# Reading a minibinder's interface with Peptidase family M54

Target, Peptidase family M54 from Moorella humiferrea: MSINLYLYWQAELYPAAGVLGKQIEKVFFLIKSIPVAPLEPPAAGWDTFRGQYDVHFLLEALLAPQGKDLVLWLVSVDIGDPWHSYVFGAAGKQRAIVSTARIENLEDVCKEACHEVGHLLGLQHCRNNCCMRPSWTVRGIQNKPANLCEQCCNLLASLKGGADTD

Starting 63-residue minibinder: MTEEEFKKLSFSEKIKAIKEGKKEYRKNGTVSPEQAVYKWLSEEELEEYAEAELDDPDLEDNY

A model of the two together, with the target as the first chain:
Amino acid sequence: MSINLYLYWQAELYPAAGVLGKQIEKVFFLIKSIPVAPLEPPAAGWDTFRGQYDVHFLLEALLAPQGKDLVLWLVSVDIGDPWHSYVFGAAGKQRAIVSTARIENLEDVCKEACHEVGHLLGLQHCRNNCCMRPSWTVRGIQNKPANLCEQCCNLLASLKGGADTD
Amino acid sequence: MTEEEFKKLSFSEKIKAIKEGKKEYRKNGTVSPEQAVYKWLSEEELEEYAEAELDDPDLEDNY
Repeated sequence: MSINLYLYWQAELYPAAGVLGKQIEKVFFLIKSIPVAPLEPPAAGWDTFRGQYDVHFLLEALLAPQGKDLVLWLVSVDIGDPWHSYVFGAAGKQRAIVSTARIENLEDVCKEACHEVGHLLGLQHCRNNCCMRPSWTVRGIQNKPANLCEQCCNLLASLKGGADTD
Repeated sequence: MTEEEFKKLSFSEKIKAIKEGKKEYRKNGTVSPEQAVYKWLSEEELEEYAEAELDDPDLEDNY
């Protein structure tokens, strides 16, 4: 059984959202990526002093999907929170955001997107050569692979095995 | 603390300061002045921070 991942994007990021969706499907075989529509961040919530949005504000602005479905929002605005001066992305309940504000290469954006989708599917940070490795610099993103290590693949398969019971 | 004071700390002392700030934020919701200390870490130190996060749940985030 597949899980739908609904993609939204700030309009200026088309067609990068389509590339992102295809890469996610390559990494996560249970995901069907569905491009939905452009979506702009609300005018409310912009922090002029920091030049960014609070990432949790943006996550809460996304409508929660039904069932086990997921949402991913590709934004060009910079994001952070009160504790972190910036983040590349974040995952909450069934909803994730990835920002291109600090990442120039689409390949690196795809790595961050796969990282956040991994979180949405229940994966934690990984010590191995894996897209689930935590990264706080662009160099850290560049130096990790665009896919899951074998351990994370096995963990994901184990999590899926439980789905037959409910 | 000031940027100059923070930069004189060893890496382990920097991590301790970050952990105390995160603990206070989680407890009280108050943003600490040490929030800016991430921008005071070098790129190499940020990469070391990613390693430290793997070993310490007090540093772990959903990012």

The site includes the target's Asp81–Val87 loop, a histidine-rich stretch from His115 to His125, and a run from Cys126 to Arg139. All structures and binding outcomes here are computed, not measured.

Mutated residues are the binder's, and the partners they touch are the target's. Each variant is built on, and compared with, the best design so far.

## L46W + E53L

Problem: In helix 3, Leu46 rests against Trp136 and Thr137, while Glu53 hydrogen-bonds to His125 and Trp136. What do tryptophan and leucine do?

Solution: The variant is a poorer predicted binder, with no reliable placement. Leucine cannot make the glutamate's hydrogen bonds, and tryptophan may be too bulky.

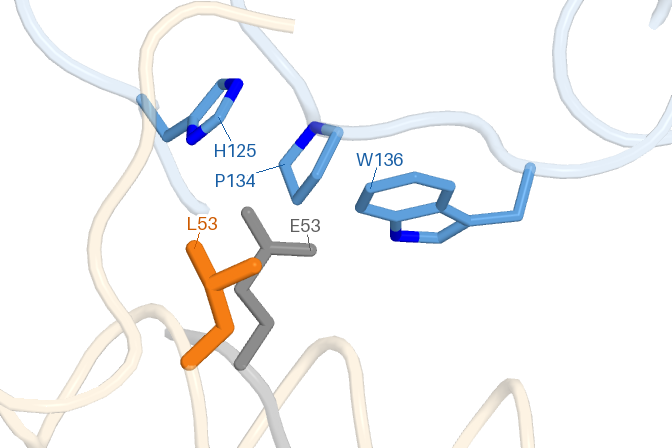
E53L beside His125, Pro134 and Trp136, with the old side chain gray, the new one orange and target residues blue. Dashes in these pictures mark polar contacts in a single prediction; some don't hold up in repeat predictions, and the text doesn't count them.

## E53R + L54Y + N62R

Problem: Glu53 bonds to His125 and Trp136, Leu54 nestles against His125, Cys126, Arg127 and Pro134, and loop residue Asn62 grazes Ala91, Glu116 and His119. How do larger side chains fare?

Solution: A large predicted loss follows, and the pose is uncertain. The added positive charge may suit this arginine-bearing surface badly.

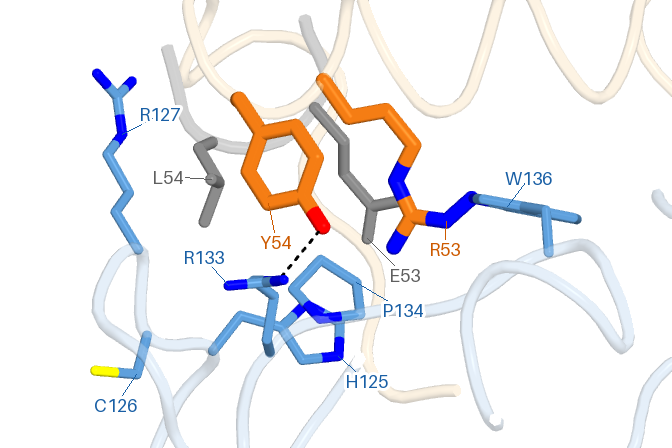
L54Y and E53R near target His125, Arg127, Pro134 and Trp136.

## E47K + E51R + L54F

Problem: Glu47 bonds to Thr137 and pairs with Arg139, Glu51 pairs with Arg133, and Leu54 lies by Pro134. What if both charges reverse and the leucine becomes aromatic?

Solution: This is a much poorer predicted binder, with no dependable pose. Repulsion plausibly replaces the salt bridges, although Phe54 may contribute.

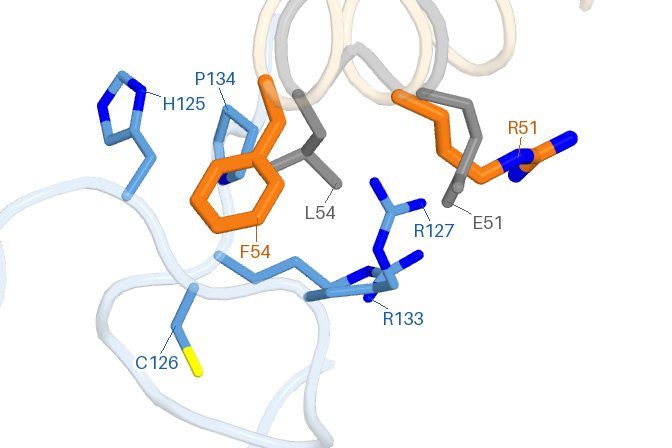
L54F and E51R, overlaid on the earlier pose, near target Arg127, Arg133 and Pro134.

## E34L + D55A

Problem: Loop residue Glu34 has no lasting partner, while Asp55 in helix 3 forms a salt bridge with Arg127. What if both turn nonpolar?

Solution: The result is a predicted loss, with uncertain placement. Alanine cannot pair with Arg127, a possible cause that is not tested alone.

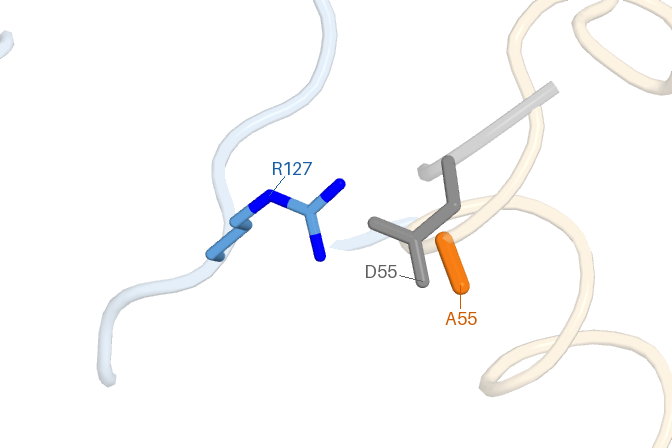
D55A beside target Arg127.

## Y25L + L46A + L54R

Problem: Tyr25 in helix 2 lies against Pro82 and Trp83, Leu46 against Trp136 and Thr137, and Leu54 against His125–Arg127 and Pro134. What happens when two shrink and one gains charge?

Solution: The predicted loss is large, and no trustworthy pose emerges. Reduced nonpolar surface and an arginine near Arg127 could both matter.

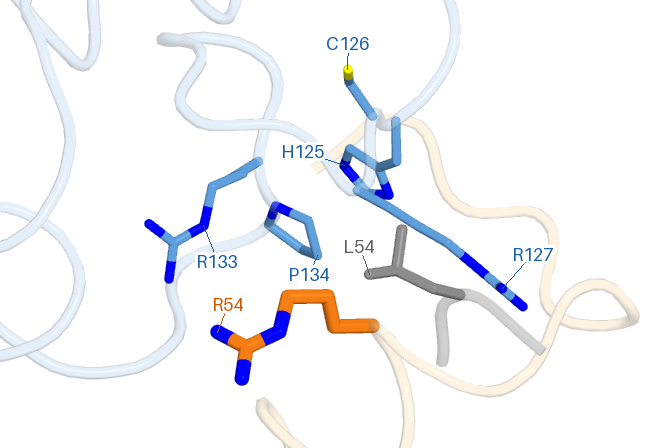
L54R near target His125, Cys126, Arg127, Arg133 and Pro134.

## K39F

Problem: Loop residue Lys39 makes no steady target contact. What does phenylalanine do here?

Solution: It brings a large predicted gain and is carried forward. Phe39 meets target Arg50, Pro82, Trp83, His84 and Ser85, and binder Tyr63 adds packing against target His56. The rigid, nonpolar ring probably fills a surface that flexible lysine leaves unused.

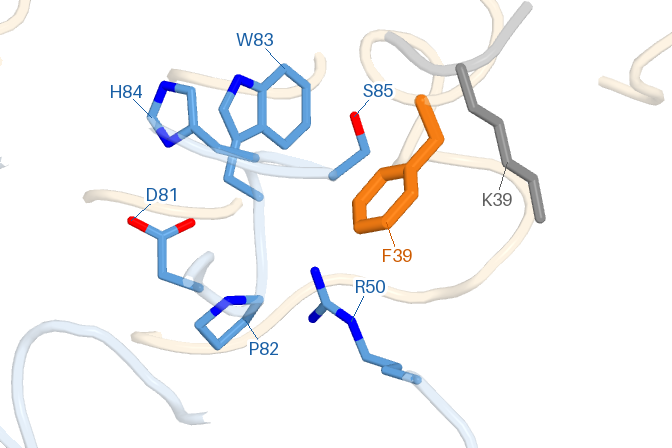
K39F near target Arg50 and Asp81–Ser85, with the old binder overlaid on the new pose.

## F39T + Y63E

Problem: Phe39 touches target Arg50 and Pro82–Ser85. Terminal Tyr63 hydrogen-bonds to target His56 and Asp81 and lies among His84, Val87, Ala90 and Trp136. Can polar residues substitute?

Solution: The variant is a far poorer predicted binder and cannot be placed reliably. Losing both rings probably removes much packing, and glutamate may repel Asp81.

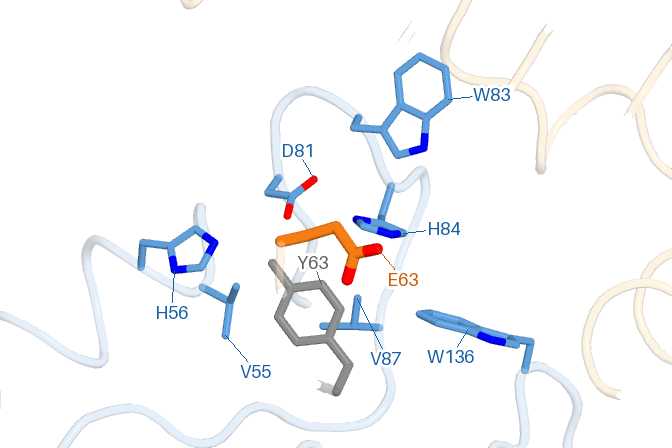
Y63E, overlaid on the earlier pose, near target His56, Asp81, His84, Val87 and Trp136.

## E43N + D55N

Problem: In helix 3, Glu43 touches Thr137 and Asp55 pairs with Arg127. How do neutral amides compare?

Solution: They give a large predicted loss and an uncertain pose. Asparagine resembles aspartate in shape, so charge may matter at 55, but the shortening at 43 is also a suspect.

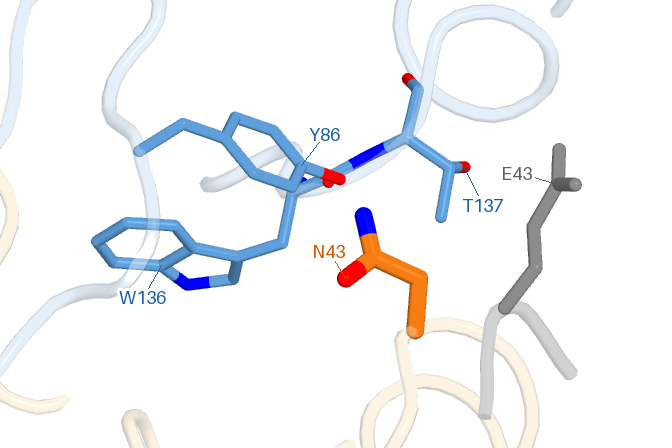
E43N, overlaid on the earlier pose, near target Tyr86, Trp136 and Thr137.

## Y25L

Problem: Tyr25 leans on Pro82 and Trp83. What does leucine alone do?

Solution: It makes a much poorer predicted binder. Leu25 keeps Trp83 but loses Pro82, while binder Tyr38 picks up Trp136. The broad ring seems to span this loop in a way leucine cannot.

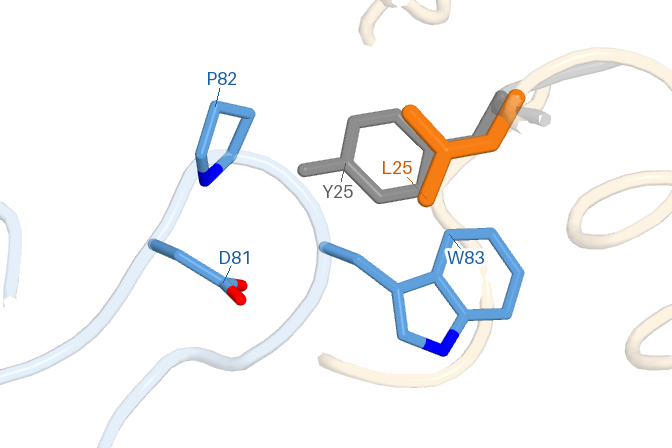
Y25L beside target Asp81, Pro82 and Trp83.

## K22L + E43L

Problem: Lys22 in helix 2 lies along Trp83, and Glu43 touches Thr137. What if both become leucine?

Solution: A large predicted loss results, with no credible pose. Lysine's long, charged side chain can suit a tryptophan face, but neither mutation's effect is isolated.

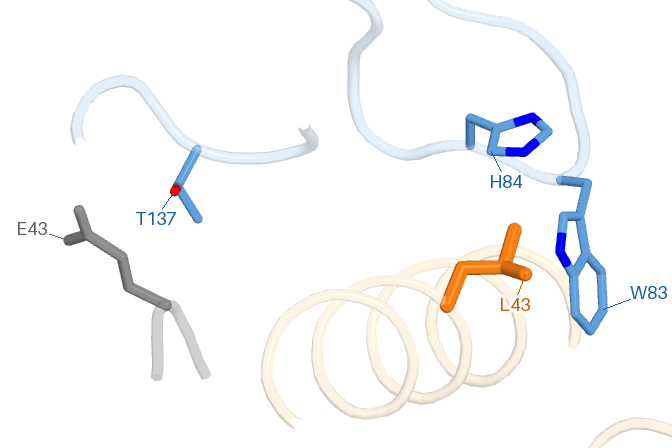
E43L, overlaid on the earlier pose, with target Trp83, His84 and Thr137.

## Q35L + Y38V

Problem: In the binder's loop, Gln35 brushes Trp83, and Tyr38 sits against Trp83 and His84. How do branched nonpolar residues fare?

Solution: This variant is a far poorer predicted binder. Both new residues only skim Trp83; binder Phe39 also loses target Arg50, and binder Glu53 loses Pro134. Valine is probably too short to replace the ring.

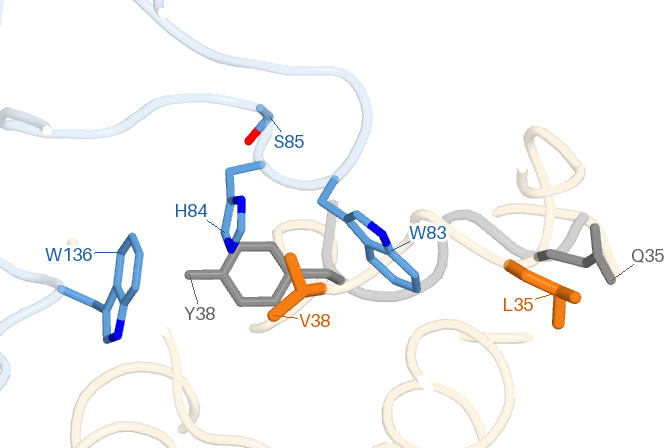
Y38V and Q35L near target Trp83, His84, Ser85 and Trp136.

## Q35F + F39E

Problem: Gln35 grazes Trp83, while Phe39 covers target Arg50 and Pro82–Ser85. What if the ring moves to 35 and an acid takes its place?

Solution: The exchange is a predicted loss. Phe35 settles against Trp83, but Glu39 retains only Ser85, and binder Tyr25 loses Pro82. The new ring apparently cannot make up for the old one.

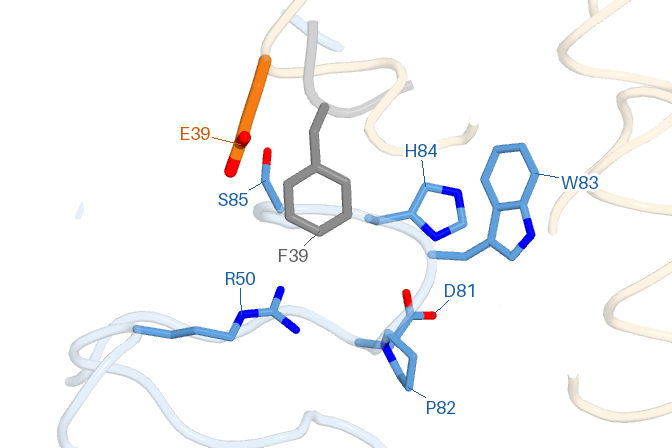
F39E beside target Arg50 and Asp81–Ser85.

## F39M + L46A + L54E

Problem: Phe39 covers Pro82–Ser85, Leu46 touches Trp136, and Leu54 lies against His125–Arg127 and Pro134. What do methionine, alanine and glutamate do?

Solution: The predicted loss is large and the placement unreliable. Packing may weaken at all three positions, so none can be singled out.

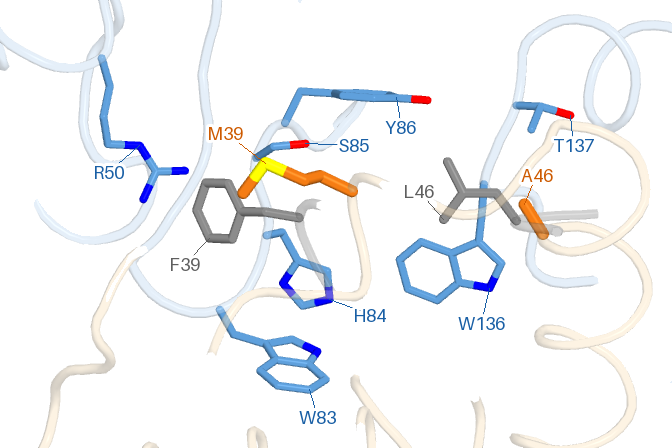
F39M and L46A near target Arg50, Trp83, His84, Trp136 and Thr137.

## I18V

Problem: Ile18 in helix 2 makes only glancing contact with Trp83. What does trimming a carbon do?

Solution: Predicted binding is essentially unchanged, and the mutation is not kept. Val18 grazes Trp83 too, suggesting that the extra carbon contributes little here.

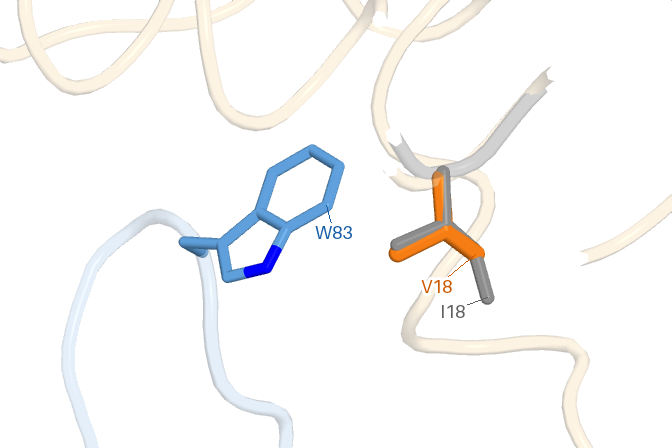
I18V beside target Trp83.

## I18V + Y38M

Problem: Ile18 brushes Trp83, and Tyr38 lies against Trp83 and His84. How do valine and methionine fare together?

Solution: They make a better predicted binder, and both are kept. Val18 still brushes Trp83, and Met38 retains both partners. Binder Tyr25 gains a hydrogen bond to Asp81, and binder Ala50 meets Pro134. Since I18V alone is neutral, methionine is the likely cause, perhaps combining flexibility with a reach that valine lacks at 38.

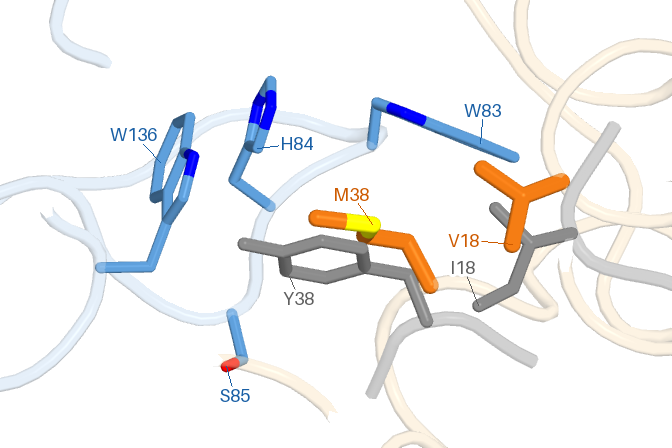
Y38M and I18V near target Trp83, His84, Ser85 and Trp136.

## V18S + V37I + E53S

Problem: Val18 and loop residue Val37 skim Trp83, while Glu53 bonds to His125 and Trp136 and touches Pro134. What do two serines and an isoleucine do?

Solution: They cause a large predicted loss. Ser18 still skims Trp83, Ile37 has no steady partner, and Ser53 only grazes Pro134. The missing hydrogen bonds at 53 are the likeliest explanation.

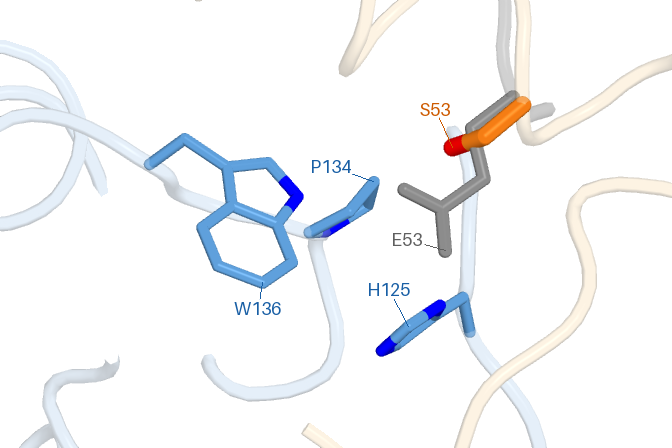
E53S beside target His125, Pro134 and Trp136.

## K22P + V31I + L46D

Problem: Lys22 and loop residue Val31 touch Trp83, and Leu46 touches Trp136. What follows from proline, isoleucine and aspartate?

Solution: The variant is a much poorer predicted binder, with an uncertain pose. Proline may disrupt helix 2, and aspartate is an unlikely match for the nonpolar face of Trp136.

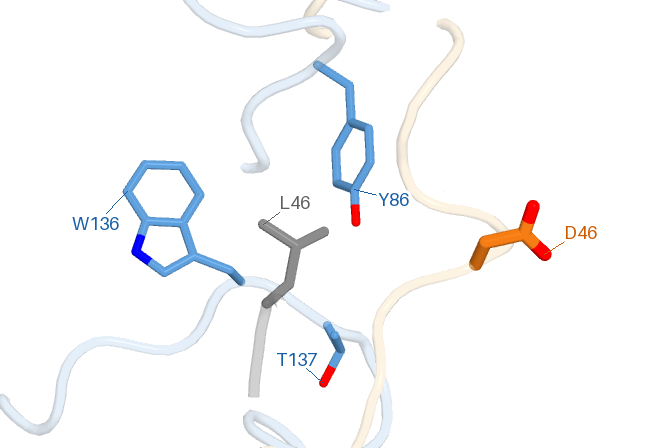
L46D, overlaid on the earlier pose, near target Tyr86, Trp136 and Thr137.

## N62Y

Problem: Asn62 now touches His119 and forms a backbone-to-backbone hydrogen bond with Ala91. What does tyrosine do?

Solution: It produces a predicted loss. Tyr62 keeps His119, but the Ala91 bond disappears, perhaps because the tail shifts in this design.

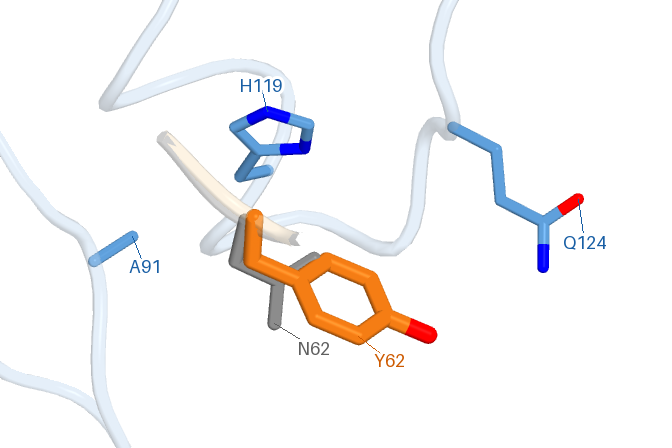
N62Y near target Ala91, His119 and Gln124.

## V18I + A52V + N62Y

Problem: Val18 grazes Trp83, Ala52 in helix 3 has no steady partner, and Asn62 engages Ala91 and His119. What happens when all three grow?

Solution: The combination is a predicted gain and is kept. Ile18 rests against Trp83, and Tyr62 holds both His119 and the Ala91 backbone bond. Val52 makes no lasting target contact. Since N62Y alone is a predicted loss, its neighbors in this variant evidently matter, though the contacts do not show how.

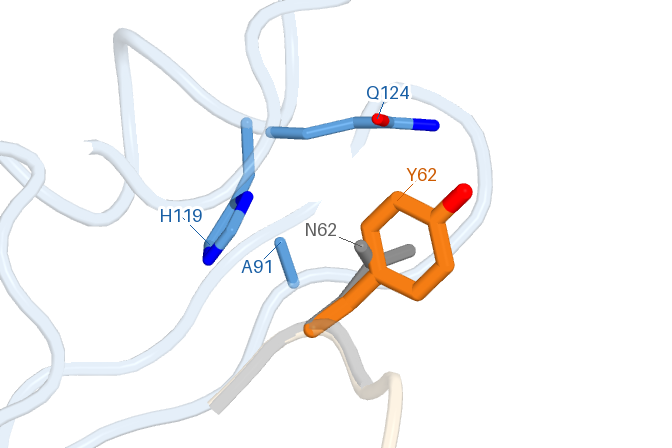
N62Y with target Ala91, His119 and Gln124.

## What this target wants from a binder

The best design overall carries Y38M + K39F + A52V + N62Y. It is a far better predicted binder than the start, and its interface is modelled with confidence.

Final sequence: MTEEEFKKLSFSEKIKAIKEGKKEYRKNGTVSPEQAVMFWLSEEELEEYAEVELDDPDLEDYY

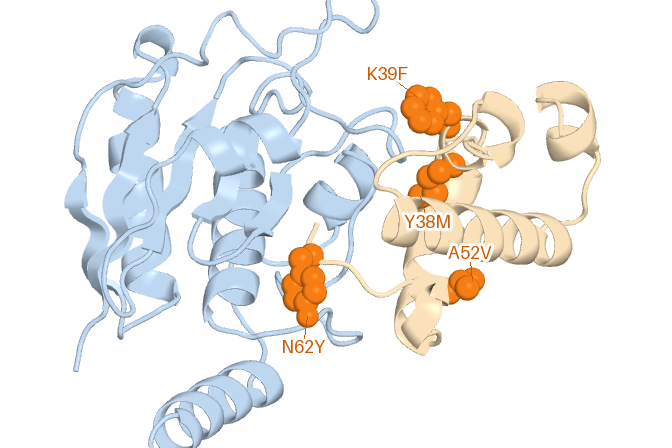
The final complex, with the target pale blue, the binder pale orange and side chains that differ from the start as orange spheres.

Around the target's Pro82–Ser85 loop, the predictions favor broad nonpolar packing. The clearest cases are binder Phe39 and Tyr25, joined by flexible Met38, with Ile18, Lys22 and Val31 also lining Trp83.

Along helix 3, they favor keeping binder Leu46 against Trp136 and Leu54 against His125–Arg127 and Pro134. Binder Glu53 supplies hydrogen bonds to His125 and Trp136, while Glu47, Glu51 and Asp55 pair with target Arg139, Arg133 and Arg127. These preferences are less certain because they rest on combined mutations.

In the tail, the models place binder Tyr63 against target His56, Asp81 and His84, and the backbone of residue 62 against Ala91. Tyrosine at 62 is favored only alongside other changes.

The predictions argue against removing the rings at 25, 39 or 63, putting a short side chain at 38 or 53, and neutralizing or reversing the acids that face the target's arginines.